The target was large ribosomal subunit protein eL18, from unclassified Candidatus Bathyarchaeota.

Target sequence: MSPRRIRSTNPELVRLIRLLKKKARENSAAIWRDLAERLSKPKRRRIAVNLSRLNRYTKGDDTVVVPGKVLGAGSIDHPVKVAAFAFSEQARLKIIKAKGKCITIPELIEMNPKGTNVKIIG

Starting nanobody, numbered sequentially along the chain: EVQLVESGGGVVQPGGSLRLSCAASGFTIRPYFMYWYRQAAGIERELIASIGILGTANYVDSVKGRFTISRDNSENTMYLQMNSLRAEDTGLYYCAAEKATRNSASVDDADYWGQGTLVTVSS

Predicted complex (target, then binder):
Amino acid sequence: MSPRRIRSTNPELVRLIRLLKKKARENSAAIWRDLAERLSKPKRRRIAVNLSRLNRYTKGDDTVVVPGKVLGAGSIDHPVKVAAFAFSEQARLKIIKAKGKCITIPELIEMNPKGTNVKIIG
Amino acid sequence: EVQLVESGGGVVQPGGSLRLSCAASGFTIRPYFMYWYRQAAGIERELIASIGILGTANYVDSVKGRFTISRDNSENTMYLQMNSLRAEDTGLYYCAAEKATRNSASVDDADYWGQGTLVTVSS
Repeated sequence: MSPRRIRSTNPELVRLIRLLKKKARENSAAIWRDLAERLSKPKRRRIAVNLSRLNRYTKGDDTVVVPGKVLGAGSIDHPVKVAAFAFSEQARLKIIKAKGKCITIPELIEMNPKGTNVKIIG
Repeated sequence: EVQLVESGGGVVQPGGSLRLSCAASGFTIRPYFMYWYRQAAGIERELIASIGILGTANYVDSVKGRFTISRDNSENTMYLQMNSLRAEDTGLYYCAAEKATRNSASVDDADYWGQGTLVTVSS
């Protein structure tokens, strides 16, 4: 176990990291372990991904996971199923307007336990 | 036979409330994303709210803060609580279901659709 506790006042992040480590082991799925490591990084190194970046690196019907927050800057012009730790309100609205889906990482794991064909962005 | 049946529509005054239900038969809603759509006369059906398999709700801006989507897997039913209704909320309200494991990102590509329930907001 890392000697440094996560100093965030966000117990949801701690719970998510623990869930990812558990599901990586249970499903023999390295992607969930990779996400847990990325989310365990200090806050200053955590990922924020805007919609322009999502739009550039995805195509229609892609499923992606962001180990961090999705920001509403830019635009997205095709449907993408996006899982993330958090979404800004503007990001949610724009993804929905493009006919995509915003889901939680626990929901992604439930629907795709092995993480097959899931892209990590960020 | 697979069906989604909406109910709870009616006529209500501006500022009023209605609670819509979407009851499923012939399948269980548990592994399905569930959606509410609204269609005003002469325009395309629009998504207004969605709820994921673990209860995560999303709303379009025009209903956020006024409408609450929920699901009860044990009753095989989804709900839409509509508060502070306005004239522009008038329309036919549809529910739809999409299997969560589908390999499609588009919300318009749902597996099952209801027939709709009419909501009329008039003074």

All structures and binding effects here were computed rather than measured, and should be read as predictions.

The first round made G52→K and T56→S in the binder's CDR2, and the variant was predicted to fall far short of its parent, the starting design. G52 had grazed target E107, while T56 had hydrogen-bonded to that glutamate and rested against target T104. The variant could not be placed reliably on the target. Lysine may have been too large despite its complementary charge, though its effect could not be separated from the loss of threonine's methyl group.

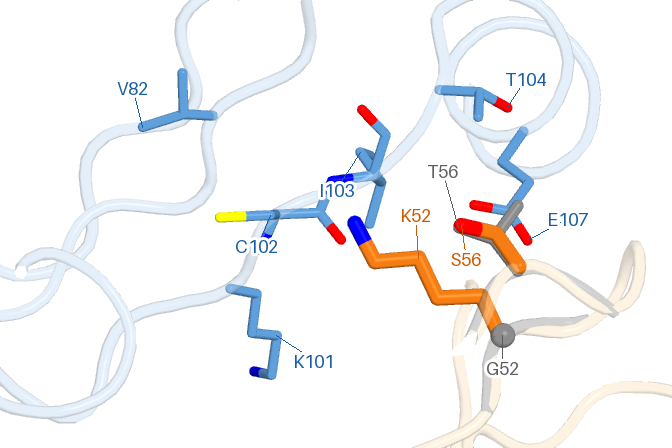
G52→K and T56→S overlaid on the parent's pose near target I103, T104 and E107, with old side chains gray, new ones orange and target residues blue. Throughout, dashed lines are the polar contacts of just the one model drawn; only those that persist from model to model count as bonds in the text.

With I53→H, T101→L and R102→E installed, the nanobody was predicted to be a far inferior binder. I53 had leaned on target E110, T101 had brushed target M111, and the backbones of I53 and R102 had bonded to target E107 and K81, respectively. No dependable complex emerged, so the contacts could not show which mutation was responsible.

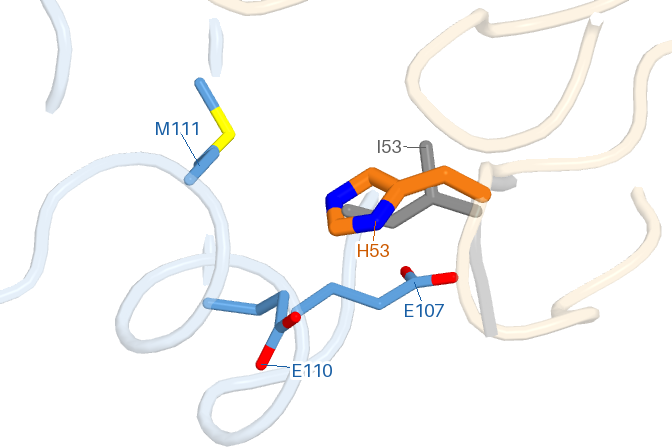
I53→H overlaid on the parent's pose beside target E107, E110 and M111.

The modelled interface for A100→W, S106→W and V107→D, all in CDR3, was much poorer than the parent's. A100 had lain at the edge of target K81 and M111, S106 against target P79, and V107 against target K99 and K101. The new arrangement was uncertain. Two tryptophans may have crowded the loop, and aspartate may have been a poor partner for the lysines' hydrocarbon stems.

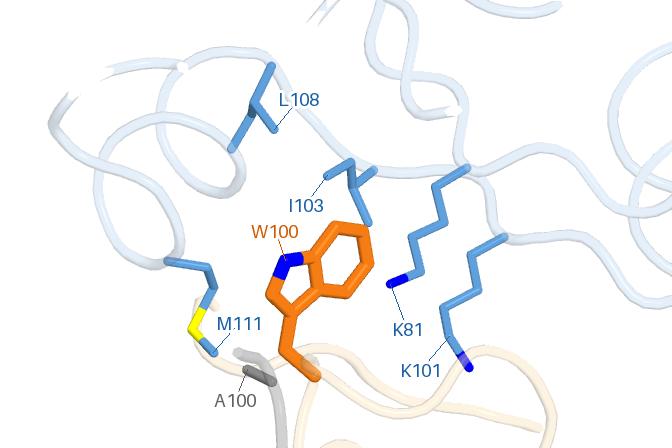
A100→W among target K81, K101, I103 and M111.

When it came to L54→M, T56→H and A105→K, predicted binding became much worse. In the parent, L54 had covered target P106 and E107, T56 had bonded to E107, and A105 had nestled among target D61, P79, V80 and K81. The variant found no convincing placement. A long lysine plausibly overfilled alanine's niche, while histidine removed the hydroxyl that suited the glutamate.

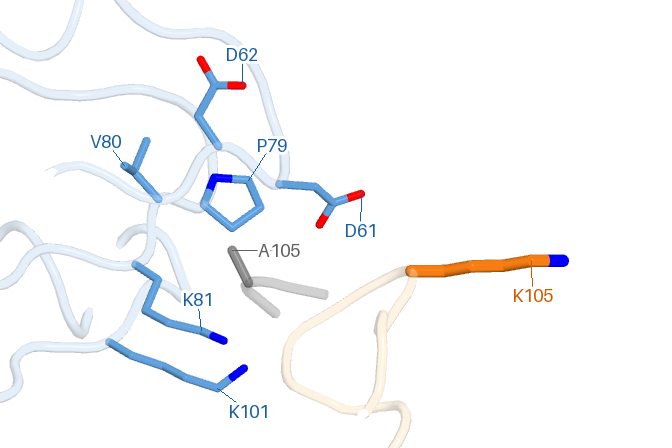
A105→K overlaid on the parent's pose among target D61, P79, V80 and K81.

Were A105→P and V107→L adopted, the target was expected to be held far more weakly. The A105 backbone had bonded to target D61 and K101, and V107 had paired its backbone with that of target K99. Proline lacks an amide hydrogen and leucine branches differently from valine, so either could have upset this pairing, but no trustworthy structure was available to confirm it. The starting design remained the parent.

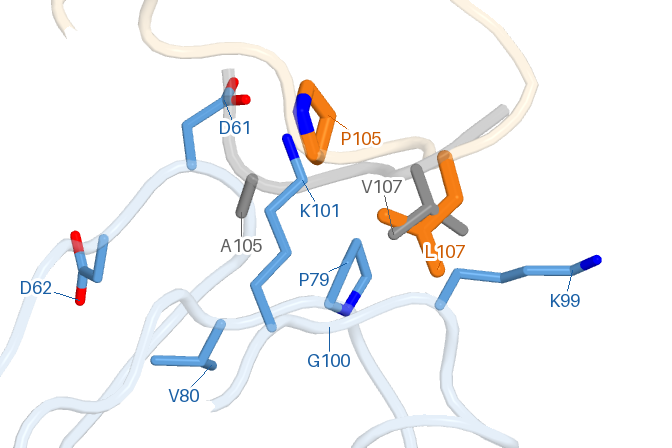
A105→P and V107→L near target D61, P79, K99 and K101.

The set N103→P, S106→N and V107→T outperformed the parent in the predictions and was carried forward. Position 103, previously without a steady contact, now brushed target D61. N106 kept the contact with target P79 and reached K99. T107 gave up packing against target K99 but preserved the backbone bond to it and the contact with K101. Proline may have steadied the loop while threonine retained valine's branched shape, although no single mutation could be credited.

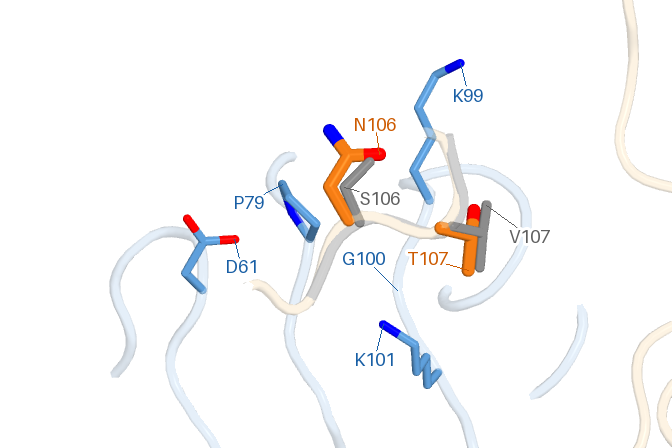
S106→N and V107→T beside target P79, K99 and K101.

With G52→A and R102→K in place, the design was predicted to be a far superior binder, and it became the parent. A52 lightly touched target I103 as well as E107, and K102 kept arginine's backbone bond to target K81. Nearby, the binder's G55 backbone gained a bond to target E107 and A100 settled against target M111, while T56 lost its packing with target T104. The gain may have come from better seating of the loops, with the share of each mutation unknown.

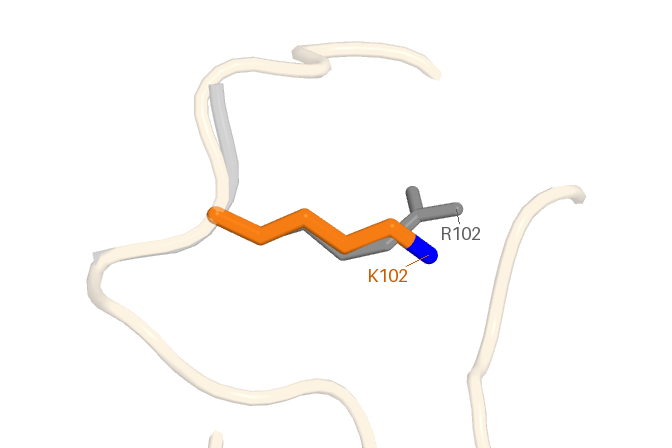
R102→K, with no target residue close enough to be drawn.

The computed interface for A52→S was much worse than the parent's. Serine formed a hydrogen bond to target E107, which alanine had only grazed, but the backbones of binder G55 and T56 both lost their bonds to that residue. The hydroxyl probably competed for a carboxylate that the loop already held well, so the new bond cost more than it supplied.

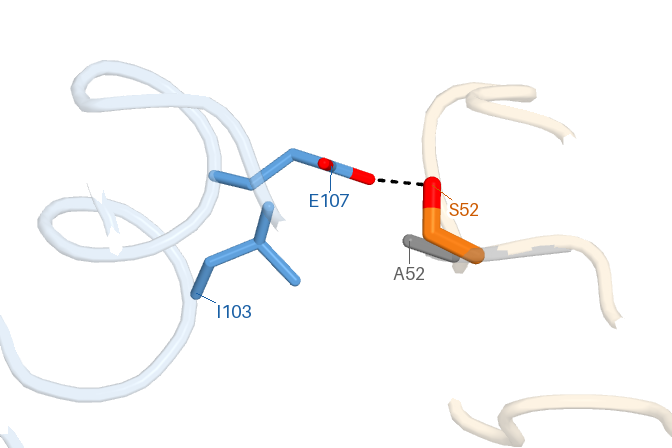
A52→S beside target I103 and E107.

As for L54→D, predicted binding fell sharply. Leucine had lain against target P106 and E107 while its backbone bonded to E107, and the variant had no reliable binding geometry. Aspartate likely did double harm, removing a nonpolar surface from the proline and bringing a negative charge next to the glutamate.

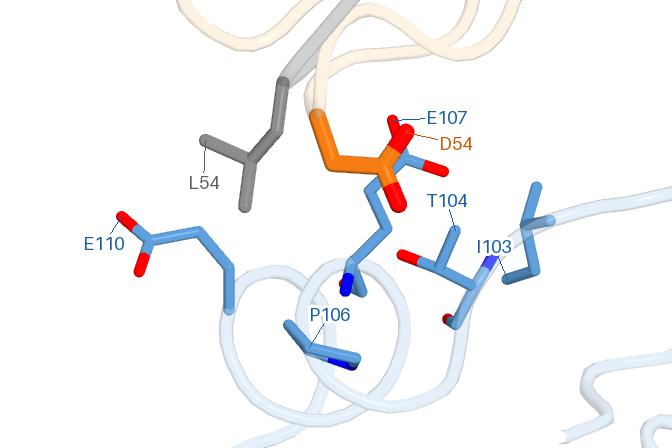
L54→D overlaid on the parent's pose near target P106, E107 and E110.

Adopting T56→H, A57→E and T107→D was expected to loosen the hold on the target greatly. T56 had engaged target E107 through both backbone and side chain, A57 had skimmed target R92, and T107 had rested on target K101. The new contacts could not be assigned with confidence. Placing acids near basic residues apparently did not compensate for replacing the two threonines.

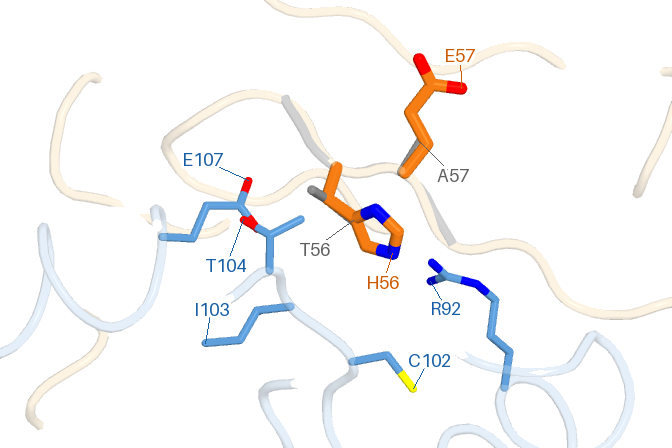
T56→H and A57→E overlaid on the parent's pose near target R92, T104 and E107.

The combination Y59→W, P103→H and A105→Y was predicted to underperform the parent. Where Y59 had brushed target L93 and I96, W59 lay against target R92 and bonded to it through the backbone. H103, like proline, hardly met target D61. Y105 kept its backbone bond to target D61 but lost that to K101, and of alanine's packing partners retained only K81. Binder S104 also lost its bonds, although A100 gained one to target K81. Tyrosine may have been too bulky for the niche, outweighing the gains elsewhere.

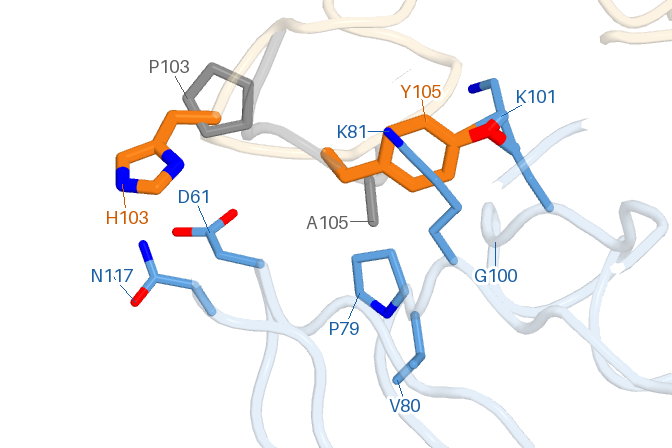
A105→Y and P103→H near target D61, P79, V80 and K81.

Carrying Y59→A, S104→E and A105→Y, the nanobody was modelled as a much poorer binder. Y59 had made only light contacts, but S104 and A105 had both bonded to target D61 and K101. No credible pose was found. Tyrosine again put bulk into a small space, and glutamate may have been repelled by target D61.

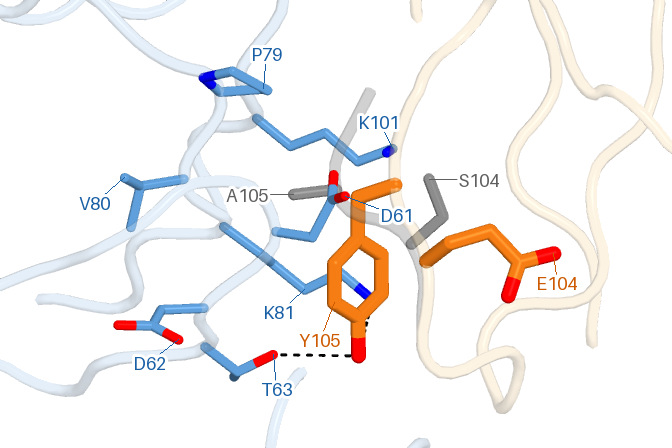
A105→Y and S104→E near target D61, D62, K81 and K101.

The predicted interface for Y35→F and N106→G was worse than the parent's. F35, in CDR1, sat more fully against target K101 than tyrosine had, but G106 only skimmed target P79 and K99, where asparagine had packed. Binder F33 and A100 gained contacts with target K81, while S104 and A105 lost their bonds to target D61, and S104 its bond to K101. Glycine may have slackened CDR3, though the missing tyrosine hydroxyl could also have mattered.

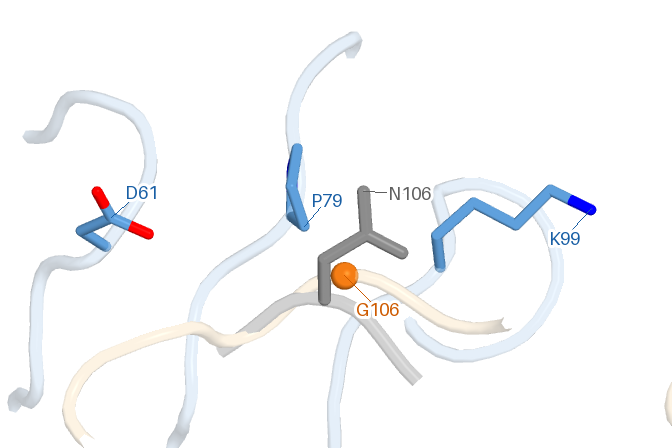
N106→G beside target D61, P79 and K99.

In the case of A110→V, predicted binding improved, and the variant became the parent. Neither side chain at this CDR3 position made steady contact with the target. Binder N106 gained a backbone bond to target D61 and stopped packing against K99, and A105 lost its backbone bond to target K101. These exchanges did not clearly explain the gain, which may have reflected an indirect change in loop shape.

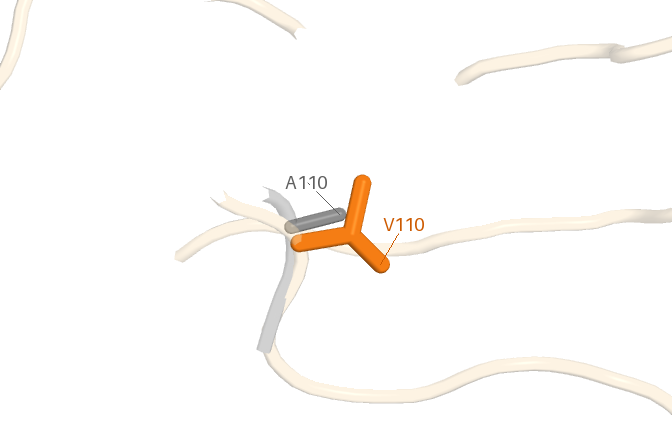
A110→V, with no target residue near enough to be shown.

Were S104→T adopted, the target was expected to be held about as tightly as before. Serine had bonded to target D61 through its side chain and to target K101 through its backbone, whereas threonine simply rested against D61. Either the packing compensated or those bonds contributed little. The parent was retained.

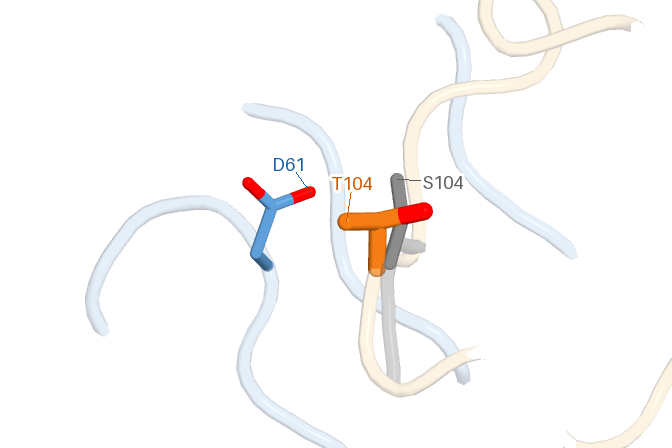
Binder S104→T beside target D61.

The best design combined G52→A, R102→K, N103→P, S106→N, V107→T and A110→V. It had a confidently modelled interface and was predicted to bind far better than the starting nanobody.

Final sequence: EVQLVESGGGVVQPGGSLRLSCAASGFTIRPYFMYWYRQAAGIERELIASIAILGTANYVDSVKGRFTISRDNSENTMYLQMNSLRAEDTGLYYCAAEKATKPSANTDDVDYWGQGTLVTVSS

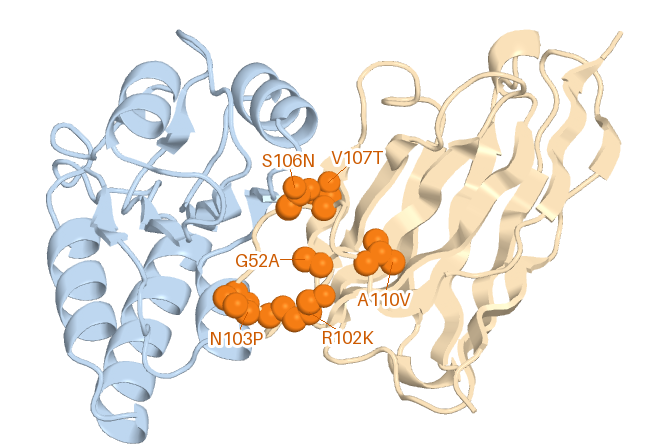
The final complex, with the target pale blue, the binder pale orange and side chains that differ from the start as orange spheres.

The predictions favored a binder whose CDR2 cradled target E107 with the backbone of residues 54 to 56 and a threonine hydroxyl at 56. This went with a small, nonpolar alanine at 52 and a hydrophobic leucine at 54 against target P106. In CDR3 they favored a small residue at 105 among target D61, P79, V80 and K81, asparagine at 106 against P79, and a neutral, branched residue at 107 beside K99 and K101. Serine or threonine served at binder position 104, and valine was preferred to alanine at 110, while K102 and P103 were supported only as parts of combinations. Around these, binder F33 met target I103 and M111, N58 bonded to target R92 and C102, and K64, E98 and D108 formed salt bridges with target E89, K101 and K99, respectively.

The clearest things to avoid, by prediction, were a competing hydroxyl at binder position 52 and an acid at 54. Bulk at 52, 100 or 105, proline at 105, histidine at 56, glycine at 106 and acids at 104 or 107 also appeared unfavorable, though each was tried only alongside other mutations.